# Side-chain requirements of a nanobody interface with a DUF1858 protein

A protein surface that mixes exposed hydrophobic side chains with charged loops poses a double problem: a binder must cover the nonpolar groups while compensating the polar ones that it removes from water. The site studied here, on a bacterial DUF1858 domain-containing protein, was of this kind, with aliphatic and aromatic helical residues beside a loop bearing arginine and aspartate.

Target sequence: MSERITPETRVRPILERWPSTYEVFRSHGCPDMRRGLFAITARFMPLRWAARFHRVPLQKLLDELNACAEREQR

Starting nanobody (VHH): QVQLQESGGGLVQAGGSLRLSCAASGRTSGLAAMGWFRQAPGKEREFVTAIYLSIGYTNYADSVKGRFTISRDNAKNTAYLQMNSLKPEDTAVYYCAGDTGGRRPGEVQFEYWGQGTQVTVSS

Co-folded model of the target and the binder:
């Protein structure tokens, strides 16, 4: 079983480990986390807080992110 | 367009406290986060703290954790930085920053900076 993205996984590590997840975040209206204040704060934000902030259902976000991670690991 | 104005800087003895304010004006409805950076002479600007305005989630640089607290008053479009147990190495120009965040697909993301306020901590 490969490591999975969980509600406690921080946003920046997800983007760094699985670059295609960037598009998942952008599709939900998340900020451009490659620049500005959010580039810095993404290092500290757990996914559950990101989902709350952007008003995205947490489970939907988890499912999409983990699908990306599985595709990149093949 | 958003304008950010810092206030509350000054000279304080080591161990003392200061409270900085950052008032946002203009088209502030799009602001998603506010924060503080600082720059000491001869050093690069460094992150201090940020707050996500709608939910109150906060981040701190390790060097200030336990001593500094960020808060906000959304009705006044103002962020505050309470600085306690100040040390001479906290001496810097403190800059307020704001970011619109692009909370919906297609929203334009802008970052804004204040002019800075000097904090000087004497030994």
């Amino acid at each position: 079983m490969s490591e999975r993205i969980t509600p406690e996984t921080r946003v920046r590590p997800i983007l760094e480990r699985w670059p295609s997840t960037y598009e998942v975040f952008r599709s939900h209206g998340c900020p451009d986390m490659r620049r500005g204040l959010f580039a810095i704060t993404a290092r500290f934000m757990p996914l559950r807080w990101a989902a709350r902030f952007h008003r995205v259902p947490l489970q939907k976000l988890l499912d999409e992110l983990n699908a990306c991670a599985e595709r990149e690991q093949r | 367009q958003v304008q950010l104005q810092e206030s509350g800087g000054g000279l304080v003895q080591a161990g003392g406290s200061l409270r900085l304010s950052c008032a946002a004006s203009g088209r502030t409805s799009g602001l998603a986060a506010m924060g503080w950076f600082r720059q000491a002479p001869g050093k690069e600007r460094e992150f201090v703290t940020a707050i996500y305005l709608s939910i109150g989630y906060t981040n701190y640089a390790d060097s200030v954790k336990g001593r500094f607290t960020i808060s906000r008053d959304n009705a006044k479009n103002t962020a505050y930085l309470q600085m306690n147990s100040l040390k001479p190495e906290d001496t810097a120009v403190y800059y307020c920053a704001g970011d619109t965040g692009g909370r919906r697909p297609g929203e334009v993301q802008f970052e804004y900076w204040g002019q800075g306020t000097q904090v000087t901590v004497s030994s």

Residues were numbered sequentially along each chain, without an antibody numbering scheme. All structures and effects on binding were computational predictions, and none was measured. Each variant was compared with the parent sequence, meaning the best design at that point.

## CDR2 and the helical face

Substituting M to D at position 34 in CDR1 and Y to R at position 57 in CDR2 produced looser predicted binding than the parent sequence. Binder Y57 had rested against target M45, P46 and W49 and hydrogen-bonded to the F44 backbone, whereas binder M34 only grazed target L37. The variant could not be placed reliably, perhaps because it lost an aromatic ring or gained a charge at a position that usually faces the nanobody core.

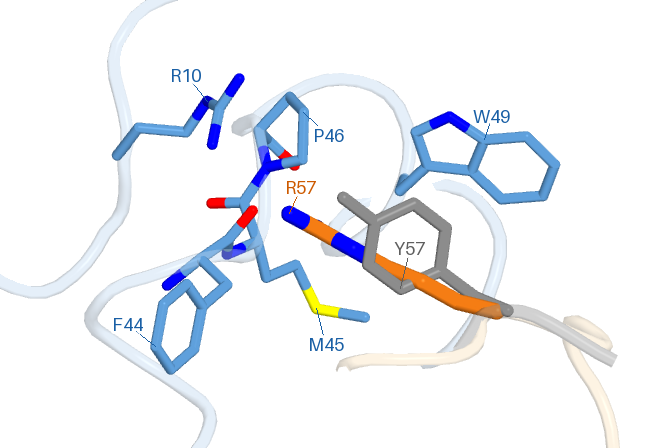
Y to R at position 57, overlaid on the parent pose, with the old side chain gray, the new one orange and target residues including F44, M45, P46 and W49 blue. These views use one predicted model apiece and draw its polar contacts as dashes; the text counts only contacts that most of the models share.

Changing Y to E at position 52 in CDR2 and Q to L at position 109 in CDR3 decreased the predicted affinity. Binder Y52 had sat among target F38, T41, M45 and F53, hydrogen-bonding to T41, and binder Q109 had touched target P31 and D32, bonding to the latter's backbone. No dependable pose emerged, but glutamate seemed ill suited to such nonpolar surroundings, and a leucine side chain cannot form hydrogen bonds.

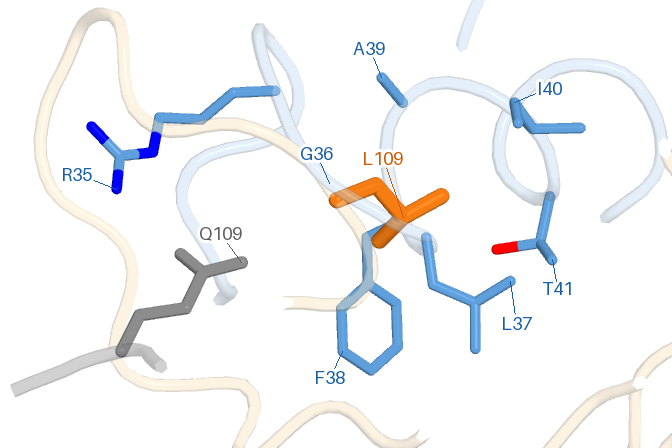
Q to L at position 109, overlaid on the parent pose, with target R35 through T41.

Relative to the parent sequence, Y to S at position 52 with P to L at position 105 was predicted to bind worse. The binding geometry was uncertain. Since P105 in CDR3 had only brushed target R26 and S27, removal of the binder's tyrosine ring was the likelier cause.

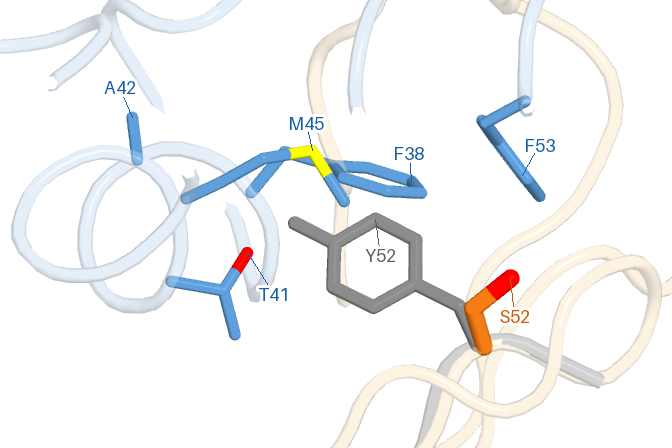
Y to S at position 52, overlaid on the parent pose, with target F38, T41, M45 and F53.

Y to R at position 52 with D to Y at position 99 amounted to a predicted downgrade. D99 in CDR3 had contacted target L37 and F38 and accepted a hydrogen bond from the L37 backbone. Both substitutions plausibly disrupted a close fit around target F38, although the modelled complex was too uncertain to show this.

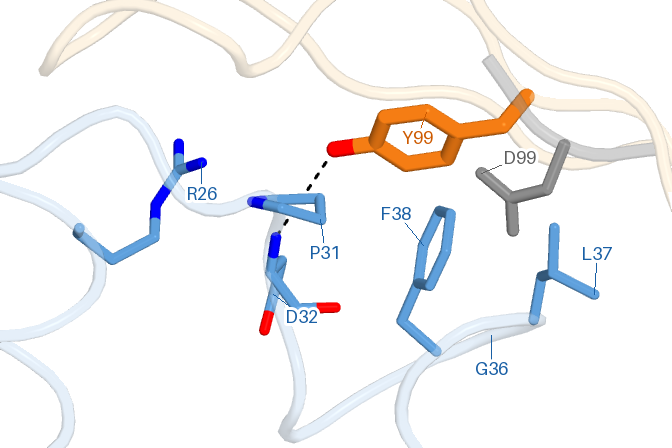
D to Y at position 99, with target residues including G36, L37 and F38.

In the variant carrying Y to W at position 57 and F to I at position 110, computed binding was enhanced. Binder W57 gave up the tyrosine's hydrogen bond but spread over target T41 and F44 as well as M45, P46 and W49. In CDR3, I110 reached target G36 and L37, where F110 had made no lasting contact, while binder Q109 released target D32. Broader packing at either position may have outweighed the lost hydrogen bonds. This variant became the parent sequence.

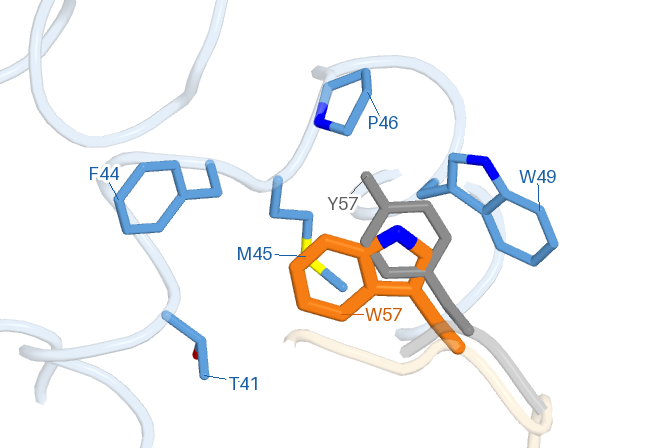
Y to W at position 57, with target T41, F44, M45, P46 and W49.

## CDR1 and its neighbouring loops

Combining A to Y at position 32 with W to Y at position 57 produced looser modelled binding. Y32 in CDR1 leaned on target F53, which alanine had scarcely reached, but binder A33 lost contact with target F38. Binder Y57 bonded to the target backbone at F44 and M45 while surrendering packing against T41 and F44. The added hydrogen bonds apparently did not offset the losses.

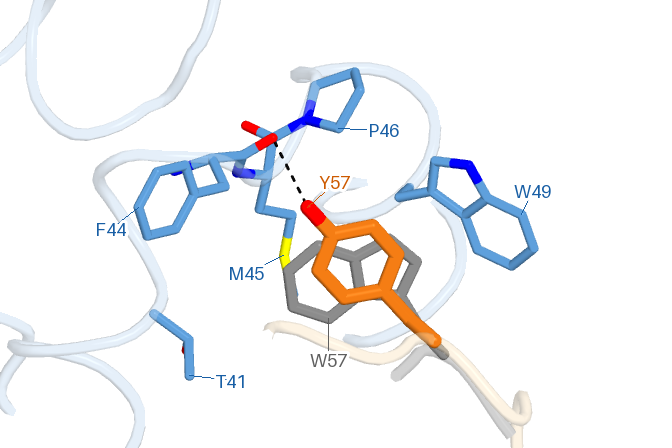
W to Y at position 57, with target T41, F44, M45, P46 and W49.

Changing A to I at position 33 and E to T at position 107 increased the predicted affinity, and both substitutions were carried forward. Binder I33 covered target L37 in addition to F38, while position 107 in CDR3 remained peripheral. Elsewhere, binder F47 met target L37, and target R35 gained a hydrogen bond from the binder's T100 backbone and a salt bridge with binder E111. Better hydrophobic filling and a resettled CDR3 were both plausible causes.

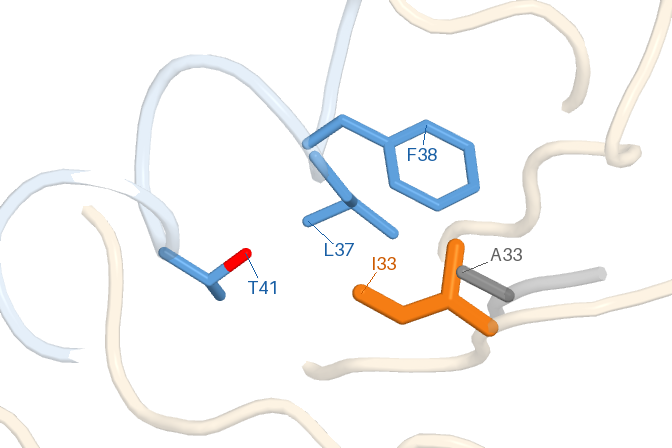
A to I at position 33, with target L37, F38 and T41.

Q to R at position 109 was expected to bind about as well as the parent sequence and was not retained. Both side chains merely skirted target G36, so the new charge presumably had little to act on.

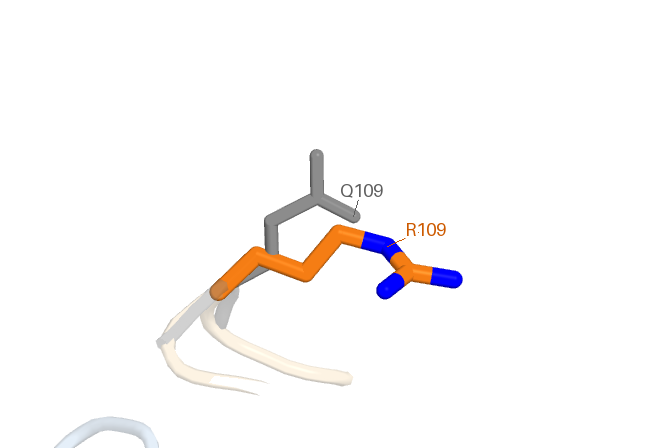
Q to R at position 109, with no target residue near enough to draw.

## The aromatic face and the target loop

W to F at position 57 with T to D at position 107 represented a large predicted downgrade. Binder F57 still covered target F44, M45, P46 and W49, and binder D107 hardly reached target R35. However, R35 lost its bonds to binder T100 and E111, and binder F47 left target L37. Either the smaller ring or a disturbance of CDR3 by the carboxylate could have been responsible.

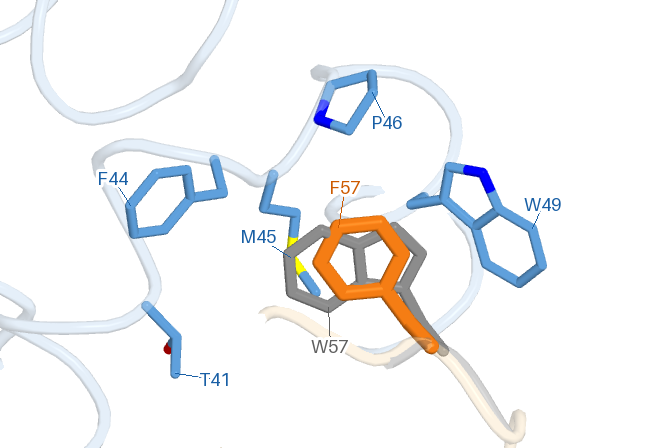
W to F at position 57, with target T41, F44, M45, P46 and W49.

Substituting I to L at position 33 and W to Y at position 57 produced much looser computed binding. Binder L33 added target T41 to its contacts, and binder Y57 traded packing on target F44 for a bond to its backbone. The links from binder T100 and E111 to target R35 again disappeared, suggesting that even conservative substitutions could be felt across the interface.

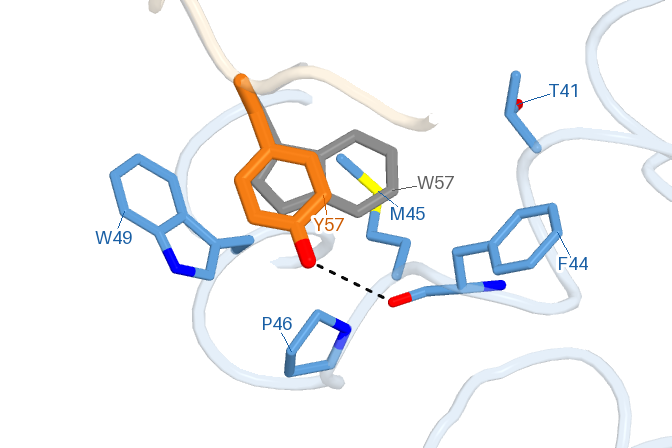
W to Y at position 57, beside target T41, F44, M45, P46 and W49.

Within CDR3, R to M at position 104 with I to L at position 110 left the predicted affinity essentially unaltered, and the parent sequence was kept. Binder R104 had been marginal and I110 had lain against target G36 and L37, but neither replacement engaged the target consistently. Binder T100 also lost its bond to target R35. Renewed contacts from binder Q109 to target P31 and D32 may have compensated.

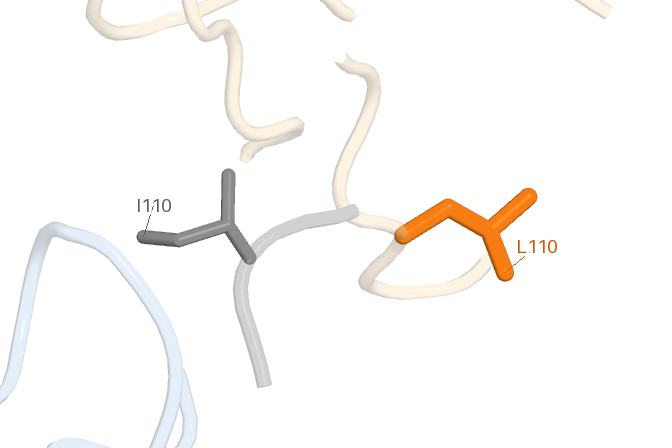
I to L at position 110, with the parent binder overlaid on the new pose and no target residue near enough to draw.

With G to I at position 35 and W to M at position 57, predicted binding was greatly diminished. No credible pose was obtained. Isoleucine may have crowded the space where binder G35, in CDR1, approached target L37, and flexible methionine lacked the broad face that tryptophan had offered the target.

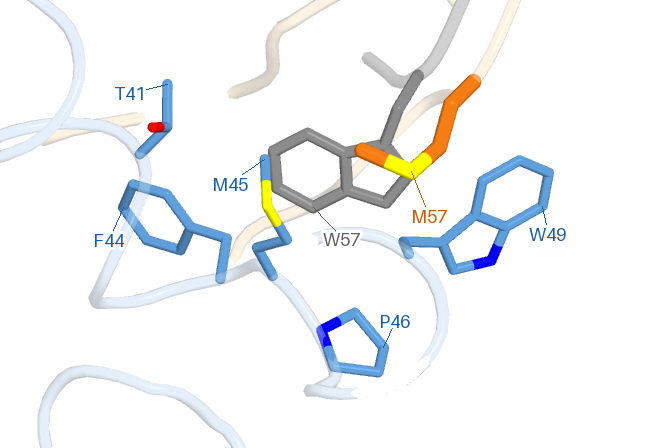
W to M at position 57, with target T41, F44, M45, P46 and W49.

I to W at position 55 with E to W at position 111 produced far looser modelled binding. In CDR2, I55 had spanned target W49, R52 and F53, but W55 kept only F53. Binder W111 lay against target G36 and L37 in place of the salt bridge to R35. The pose shifted, and binder F47, T100 and I110 lost contacts, although Q109 regained its bond to target D32. The added bulk appeared to displace the binder.

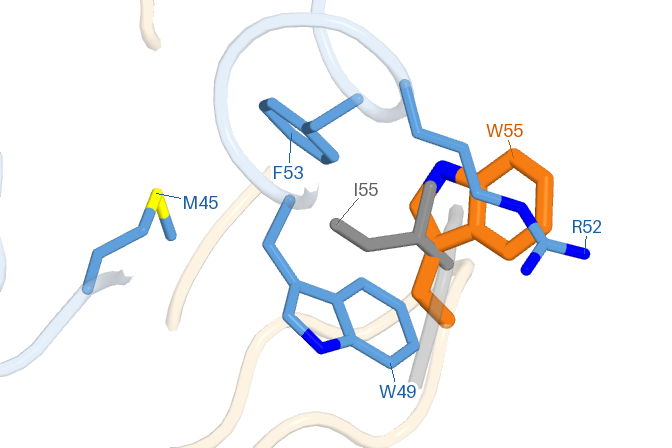
I to W at position 55, with target M45, W49, R52 and F53.

## The surroundings of target F38

G to S at position 101 was predicted to bind better and entered the parent sequence. This CDR3 residue only grazed target R35 and F38 before and after, so its contacts did not explain the gain. Serine may have restricted the flexibility of the loop.

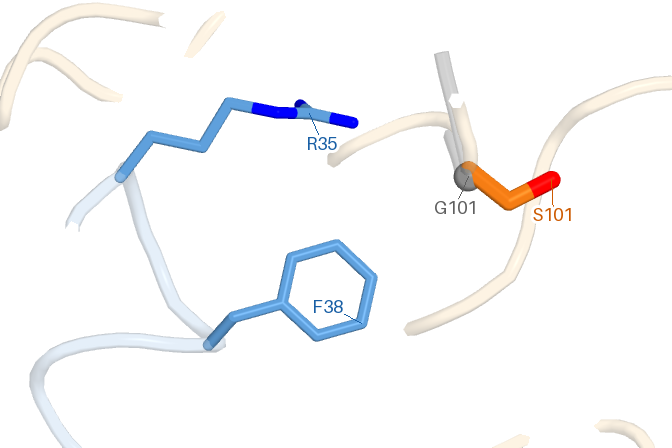
G to S at position 101, with target R35 and F38.

Y to R at position 52 with T to K at position 107 was a severe predicted downgrade. Binder R52 kept target F38 and bonded to H54 but abandoned T41, M45 and F53. Binder K107 lacked the backbone hydrogen bond that T107 now made with target G36. New contacts, including one from binder R103 to target Y22, apparently could not offset these losses and the reduced packing of binder I55 and W57.

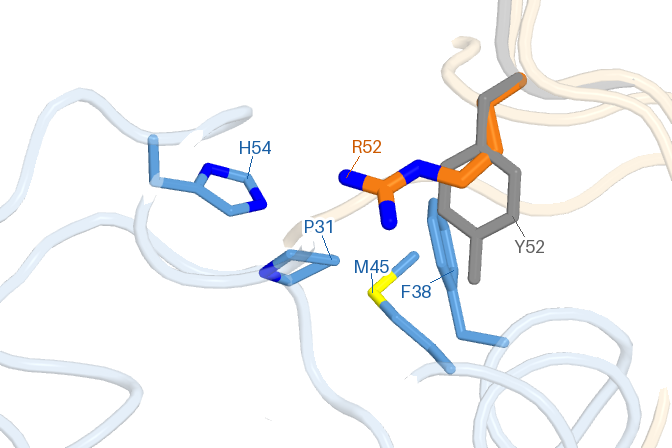
Y to R at position 52, with the parent binder overlaid on the new pose beside target P31, F38, M45 and H54.

In the variant combining Y to H at position 52 with T to K at position 107, computed binding was sharply diminished. Binder H52 preserved the hydrogen bond to target T41 and the packing on T41, M45 and F53, but missed F38. The binder's backbone bonds to target G36 and R35 were also lost. Because this variant shared K107 with the preceding one, neither result could be assigned to position 52 alone.

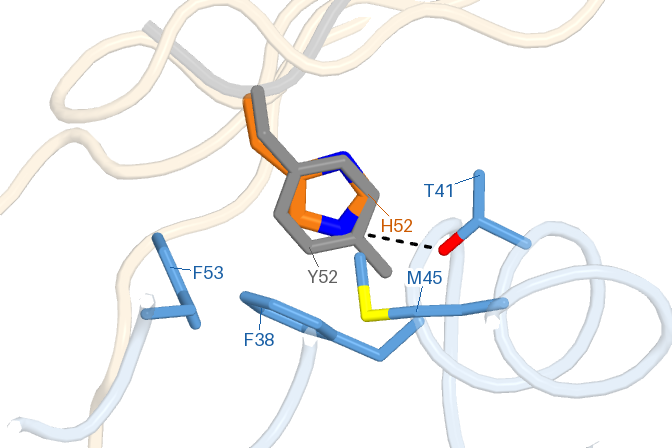
Y to H at position 52, with target F38, T41, M45 and F53.

S to F at position 54 with D to I at position 99 produced much looser predicted binding. The complex had no well-defined arrangement. In CDR2, S54 had been at the fringe of target F53, where a ring may not have fitted, and isoleucine could not reproduce the hydrogen bond from binder D99 to the target L37 backbone.

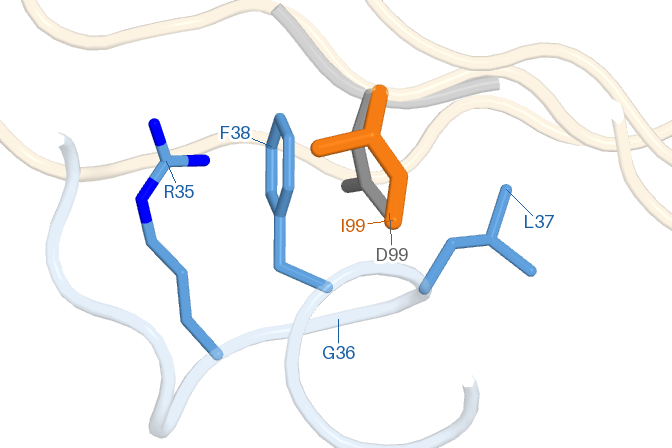
D to I at position 99, overlaid on the parent pose, with target R35, G36, L37 and F38.

## The interface as a whole

The best design carried A to I at position 33, Y to W at position 57, G to S at position 101, E to T at position 107 and F to I at position 110. It was predicted to bind far better than the starting nanobody, with moderate confidence in the modelled interface.

Final sequence: QVQLQESGGGLVQAGGSLRLSCAASGRTSGLAIMGWFRQAPGKEREFVTAIYLSIGWTNYADSVKGRFTISRDNAKNTAYLQMNSLKPEDTAVYYCAGDTSGRRPGTVQIEYWGQGTQVTVSS

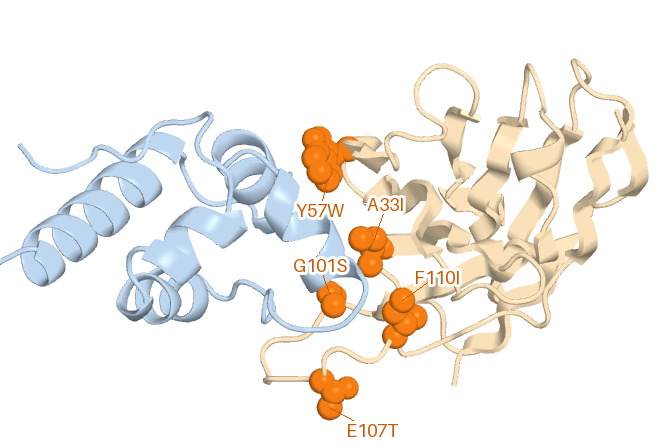
The final complex, with the target pale blue, the binder pale orange and side chains that differ from the start shown as orange spheres.

The predictions favored fitted hydrophobic coverage of the helical face. This meant a tyrosine at binder position 52, covering target F38, M45 and F53 while bonding to T41, and a broad tryptophan at binder position 57, over target F44, M45, P46 and W49. Isoleucines at binder positions 33 and 55 extended the coverage, and framework F37 and F47 met target I40.

Along the target loop, the predictions favored polar complementarity: binder D99 against the backbone of target L37, binder E111 and the T100 backbone against target R35, and the backbone of binder T107 and V108 against target G36. Serine at binder position 101 was the only improvement isolated by a single substitution, so the other preferences rested on paired substitutions and modelled contacts. Binder positions 104, 109 and 110 tolerated some change. The predictions disfavored variants that replaced binder Y52, W57 or D99, put a charge at position 107, or added bulk at positions 35, 54, 55 or 111.